Student: The target is a Streptomyces transposase, or possibly one domain of it: MSTDDRPFFDDPDAALRAIAQNPAAYAHYLADFHRVVLDMAAKLEVLQRETRVHCRGTRVEGDRMGQAFLRSFPVEKSLNDVLKHLRGVTSGLEKSAHKRHAHDEKVKEVQKQRMEKVQLKERRNSPQIQAAPENLEQRGAPSPDMGYGGPTSIYNLDRRESA

The starting minibinder is: SRLLELFEDFLEFFGRRFEDFADFLEDFRRNNDDDDDDDDLRDIRNDFRRAYKALKSVFDDFRKLDRRSS

Folding the sequences together gives this model.
């Protein structure tokens, strides 16, 4: 490395910031970290097996039946707890990536709706709104002629004798 | 012993990955100050921290057991 400068990362905080602000980069970072955690869990499973073999095979003079197991069980249980927490990490990463994707899609939809609202506002401020065809249905049913007339009886009479 | 060396190597590896993730979360919080959606990421960090602490505790217990057998 150089003698005057310490070339670690060119700006690791800026790189992480760019990842957090970019949805595709964010998803890639979480996926890469998810893969690393899965690899850690696989290695820990190997370590758990090796630890079990070692601890259960450690004899102490005067041991009664099962004493080696009783000494090793808390260690084995604690390693299971570590694996449990790592699976919590992988599950949480999957959920976080899904939630970030859903958030980003919602932001796009809101932006789209606001652009459409602006366009509709521009259209209303133009003269062609006055050219909109009239709504005959607003003739307003003043007396929805059919609504009051008892639908069943009128149906039968009208169809047969509309004379 | 070989097993103790594997434990130390894994604990160091785990610790670096935890610090990398914790740095990411802190930088993310600084650049997105209005985002409370970080609760899930904070939960992930806490699970990771608990896993690291549990692993460190296992290493300490295993080192004690290994010393007594030698």
């Amino acid at each position: 490395m150089s003698t005057d400068d310490r070339p670690f990362f060119d700006d690791p905080d800026a790189a992480l910031r760019a990842i957090a602000q970019n949805p595709a980069a964010y998803a890639h970072y979480l996926a890469d970290f998810h893969r690393v955690v899965l690899d850690m869990a696989a290695k820990l499973e190997v370590l758990q097996r090796e630890t079990r073999v070692h601890c259960r095979g450690t004899r102490v003079e005067g041991d009664r039946m099962g004493q080696a197991f009783l000494r090793s069980f808390p260690v084995e249980k604690s390693l299971n707890d570590v694996l449990k927490h790592l699976r919590g990490v992988t599950s949480g990463l999957e959920k976080s990536a899904h939630k970030r994707h859903a958030h980003d899609e919602k932001v796009k939809e809101v932006q789209k709706q606001r652009m459409e609202k602006v366009q509709l506002k521009e259209r209303r401020n133009s003269p062609q709104i006055q050219a909109a065809p009239e709504n005959l249905e607003q003739r307003g049913a003043p007396s929805p002629d059919m609504g009051y007339g008892g639908p069943t009886s009128i149906y039968n009479l009208d169809r047969r004798e509309s004379a | 012993s070989r097993l103790l060396e594997l434990f130390e190597d894994f604990l160091e590896f785990f610790g670096r990955r935890f610090e990398d993730f914790a740095d990411f979360l802190e930088d993310f919080r600084r650049n997105n100050d209005d985002d409370d959606d970080d609760d899930d990421l904070r939960d992930i960090r806490n699970d990771f921290r608990r896993a690291y602490k549990a692993l460190k505790s296992v290493f300490d217990d295993f080192r004690k057991l290994d010393r007594r057998s030698s």

Tutor: All structures and binding effects here are predictions rather than measurements, so they may be mistaken.

Student: The first design is F14M. The binder's F14 rests against target M40 and L86. What happens?

Tutor: The modelled interaction gets much stronger, and this becomes the template for further mutations. M14 keeps both partners, and binder F48 now reaches target L86 too. A flexible methionine probably fits this hydrophobic spot better than a rigid ring.

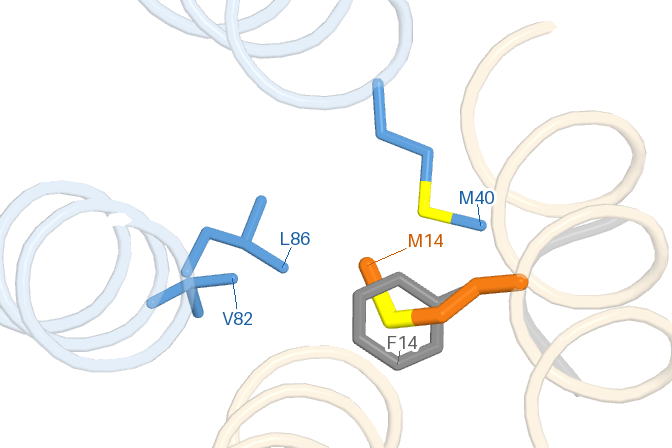
F14M beside target M40, V82 and L86, with the old side chain gray, the new one orange and target residues blue. Throughout, dashed lines are the polar contacts of just the one model drawn; the text follows the consensus of the predictions, so the two can differ.

Student: What about F13N/F21M? Binder F13 touches target M40, and F21 touches target F33.

Tutor: It gets much weaker in the model. M21 spreads over target F33, V36 and V37, but N13 has no lasting contact. Removing hydrophobic cover from M40 may be the cost, though the two mutations aren't separated.

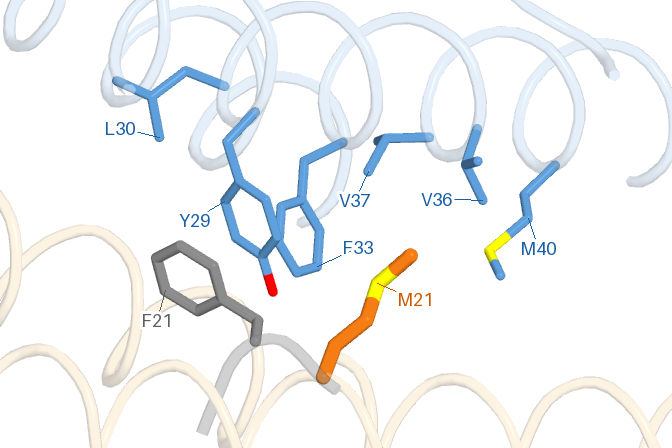
F21M with target F33, V36 and V37.

Student: Binder D27 lies against target L16, close to target D13. How does D27V fare?

Tutor: A stronger modelled interaction makes it the template. V27 nestles against target D13, L16 and R17. It likely helps by removing repulsion between two acids while giving the leucine a nonpolar neighbor.

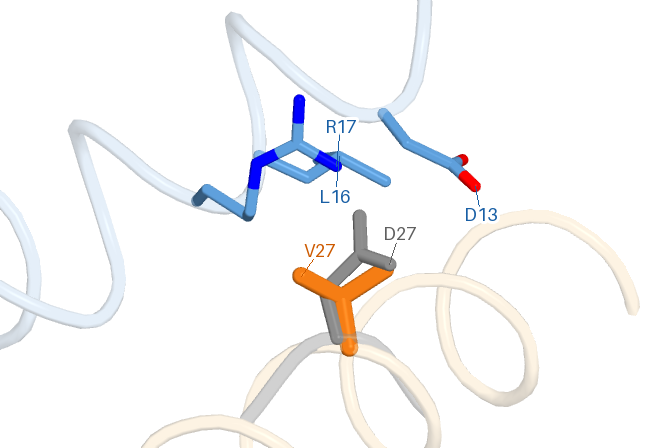
D27V with target D13, L16 and R17.

Student: And L65I, where the binder's leucine has no steady partner on the target?

Tutor: The modelled interaction is about the same, so the template stays. Isoleucine finds no partner either.

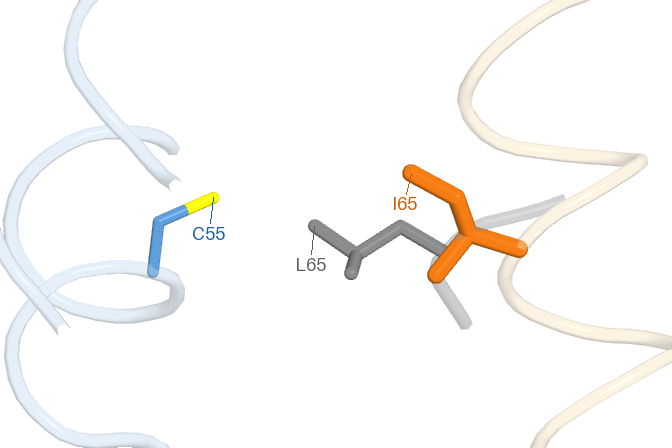
L65I near target C55.

Student: Next is E26R/N31E. Binder E26 makes no regular contact, while N31 touches target R17 and hydrogen-bonds to target Q21.

Tutor: The modelled interaction strengthens, and both mutations are kept. R26 forms a salt bridge with target D13. E31 forms another with target R17, touches A20 and retains the bond to Q21. Matching opposite charges is the likely benefit, though either mutation could supply most of it.

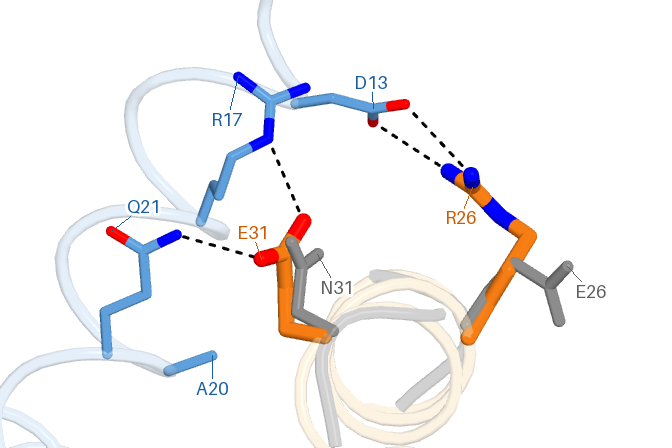
E26R/N31E with target D13, R17, A20 and Q21.

Student: Then E31L/L41I/V58L/F62H? Besides E31's contacts, binder L41 meets target Y26 and L30, V58 meets target S78 and L79, and F62 meets target C55.

Tutor: Here the modelled interaction is far weaker. L31 stays beside target R17 and Q21 but can form neither the salt bridge nor the hydrogen bond. I41 only grazes the target and H62 loses contact, although L58 adds target V75. Several losses could share the blame.

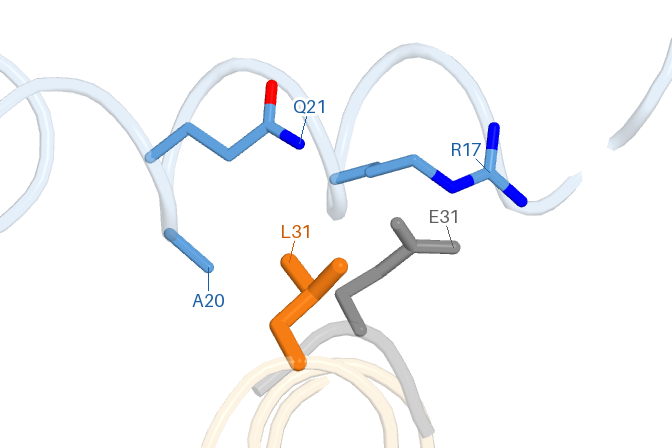
E31L with target R17, A20 and Q21.

Student: Binder L6 just brushes target L47 and E50. What does L6K do?

Tutor: It leaves the modelled interaction essentially unchanged and isn't kept. K6 does form a salt bridge with target E50, but an exposed charge pair may gain little over contact with water.

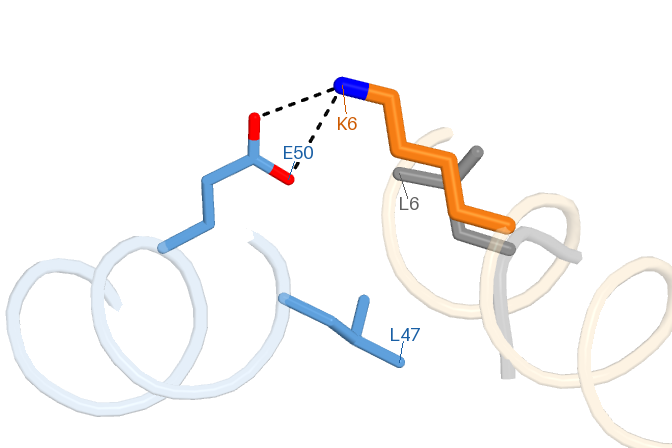
L6K with target L47 and E50.

Student: How about F10M/A54Y/S57D/F62L? Binder F10 sits on target M40, L44 and L47, A54 on target V82, and F62 on target C55. Binder S57 has no steady contact.

Tutor: The modelled interaction gets stronger, giving a new template. On the target, M10 contacts M40, K43 and L44, Y54 lies against D81 and H85, D57 skims S78, and L62 meets T51. Binder D47 also gains a hydrogen bond to target H85. The helices may settle together better, but no single mutation can take the credit.

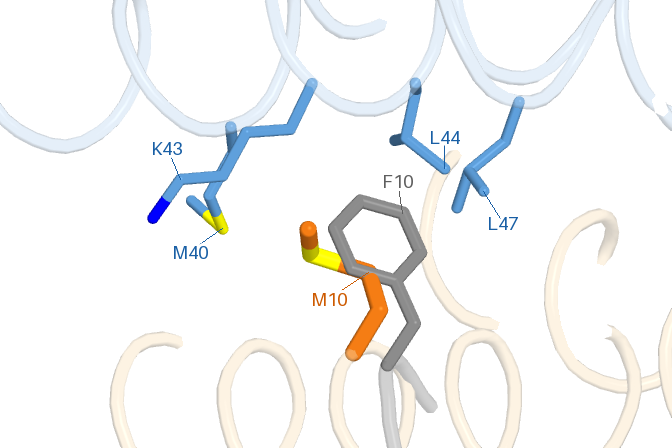
F10M with target M40, K43, L44 and L47.

Student: Now A51T/L65G. Binder A51 is tucked against target V82, H85 and L86, and in this template L65 reaches target C55, T58 and R71.

Tutor: That weakens the modelled interaction. T51 keeps target H85 and L86 but loses V82, and G65 loses all its partners. Threonine may crowd a tight site, while glycine removes packing and tends to loosen a helix.

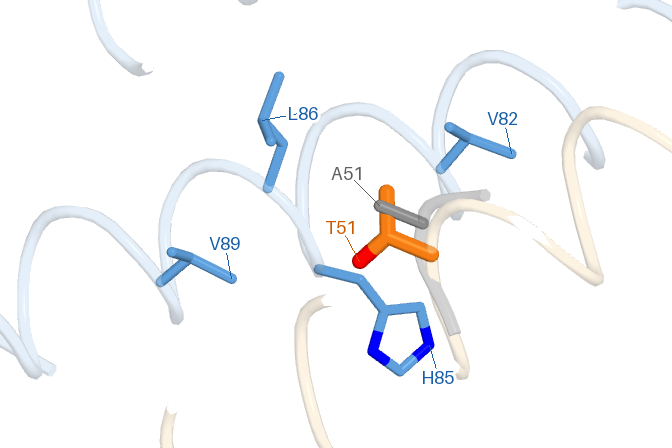
A51T with target V82, H85, L86 and V89.

Student: What comes of L3K/F7Y/A51R/L62T? Binder L3 touches target E50, T51 and H54, and F7 touches target L47, T51 and L79. A51 is as before, and L62 meets target T51.

Tutor: The modelled interaction becomes far weaker, and the binder can't be placed reliably, so there are no new contacts to interpret. All four mutations add polarity at packed positions, and arginine may well be too large for alanine's space.

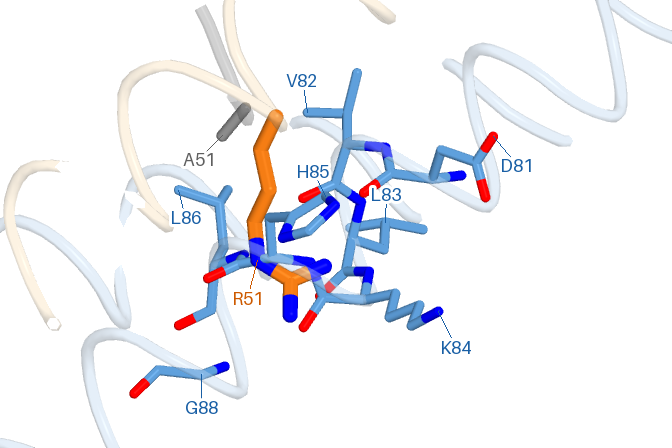
A51R laid onto the template's pose, near target V82, H85 and L86.

Student: And F28Y/D61N, with binder F28 on target A20 and Y26, and D61 on target V75?

Tutor: There's no real change in the modelled interaction, so the template stands. Both new residues keep the same partners, suggesting that neither the added hydroxyl nor the lost charge matters much.

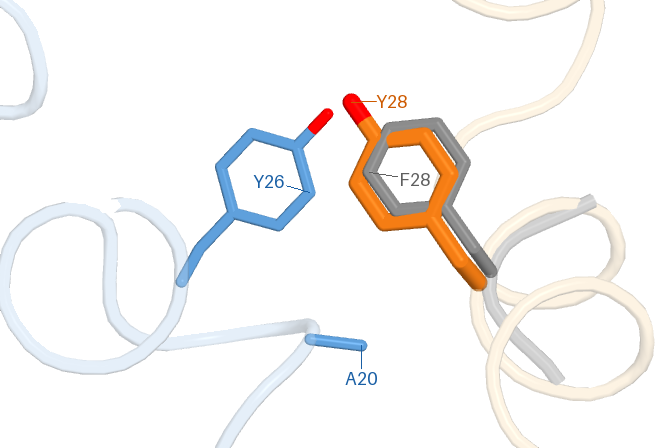
F28Y with target A20 and Y26.

Student: Take Y54E/D60R. Binder Y54 leans on target D81 and H85, while D60 has no steady contact.

Tutor: The modelled interaction holds level, and neither mutation is retained. E54 touches target S78 and V82 but sits near the like-charged D81, and R60 finds no partner. New packing by binder L55 on target L44 and V82 may compensate.

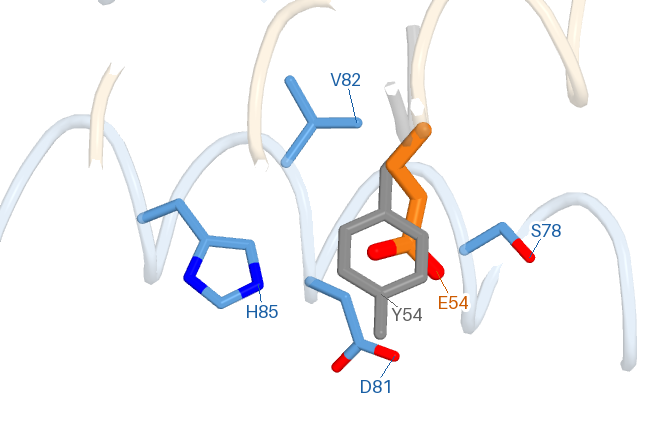
Y54E with target S78, D81, V82 and H85.

Student: What of M14Y/R50Q/L62E/S69Y? Binder M14 contacts target M40 and L86, R50 target H85, and L62 target T51. Binder S69 grazes target T58 and R59.

Tutor: This design has a weaker modelled interaction. Y14 and Q50 keep their partners and Y69 reaches target V60, but E62 hardly touches anything. A ring at 14 may again fit poorly, consistent with F14M, though the lost leucine packing could also contribute.

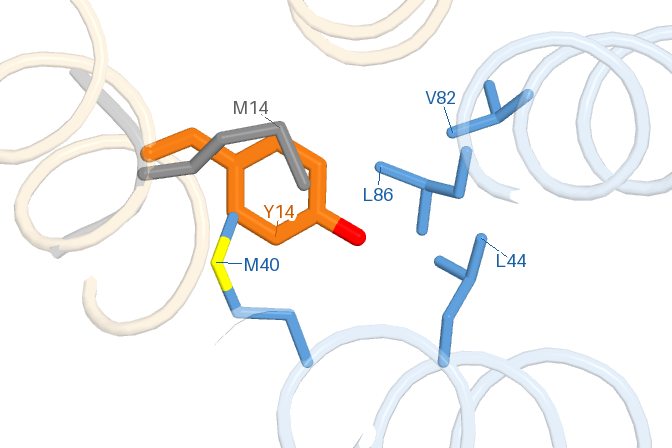
M14Y with target M40, L44, V82 and L86.

Student: Then R17K/F21Y/D61E/D66S. Binder R17 touches target V36, F21 target F33, and D61 target V75, while D66 hydrogen-bonds to target H54.

Tutor: The modelled interaction stays much as it was, and so does the template. The first three mutations are conservative and keep their partners, with K17 adding target M40. S66 loses the hydrogen bond, which seems dispensable in this combination.

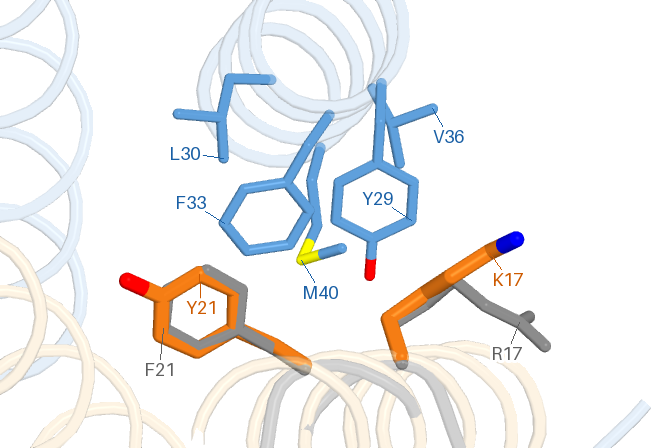
R17K/F21Y with target F33, V36 and M40.

Student: Binder N32, in the loop, only brushes target A20. What happens with N32F?

Tutor: The modelled interaction is neither stronger nor weaker, so it isn't kept. F32 settles against target A20, but covering one alanine at the rim probably buys little.

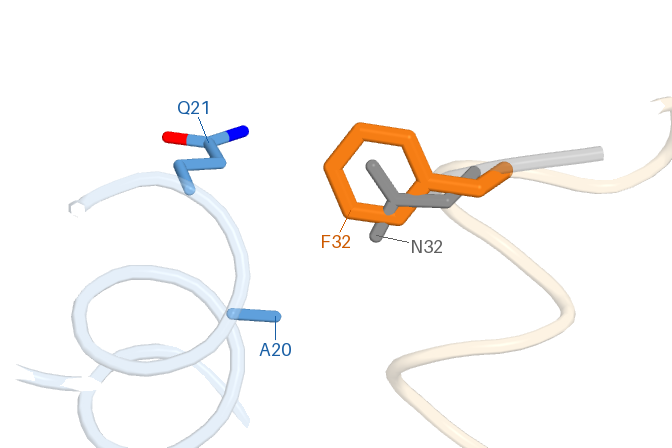
N32F with target A20 and Q21.

Student: And F48L? Binder F48 contacts target F33, M40, L86 and V89.

Tutor: The modelled interaction barely moves, and the template remains. L48 keeps only target F33 and V89, while binder R17 and F21 pick up target F33 and Y29, respectively. Those adjustments may offset the smaller side chain.

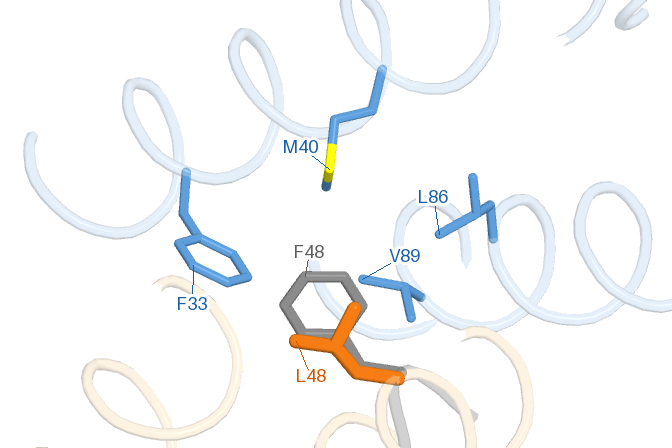
F48L with target F33, M40, L86 and V89.

Student: Which design is best overall?

Tutor: The template carrying F10M/F14M/E26R/D27V/N31E/A54Y/S57D/F62L. Its modelled interaction is much stronger than the starting design's, and its interface is confidently predicted.

Its sequence is: SRLLELFEDMLEFMGRRFEDFADFLRVFRRENDDDDDDDDLRDIRNDFRRAYKYLKDVFDDLRKLDRRSS

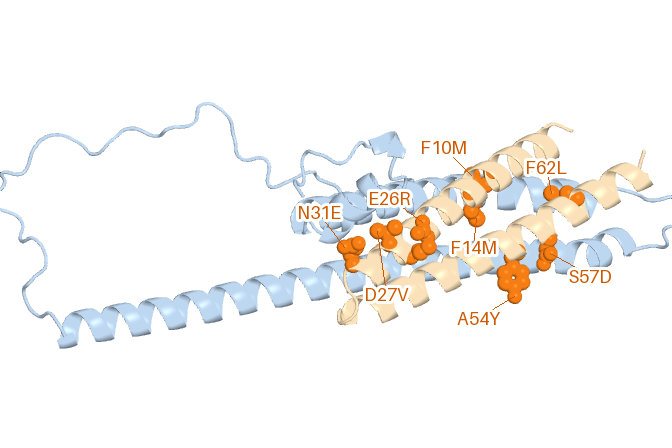
The final complex, with the target pale blue, the binder pale orange and side chains that differ from the start as orange spheres.

Student: So what does this target want from a binder?

Tutor: The predictions favor two helices with a continuous hydrophobic face. Binder positions 7, 10, 13, 14, 21 and 48 cover the target's F33, M40, L44, L47, L79 and L86, flanked by binder L3, F24, F28, I44 and V58. Bigger isn't always better: methionine clearly beats phenylalanine at 14, and leucine suffices at 48.

Near target D13, L16 and R17, they favor a nonpolar valine at binder 27 and complementary charges, with arginine at 26 and glutamate at 31. Extra contacts at binder 6 and 32 add little.

They argue against an acid beside target D13. More tentatively, because these mutations come in groups, they argue against polar replacements at binder 3, 7, 13 and 62, glycine at 65, and anything bulkier than alanine at 51.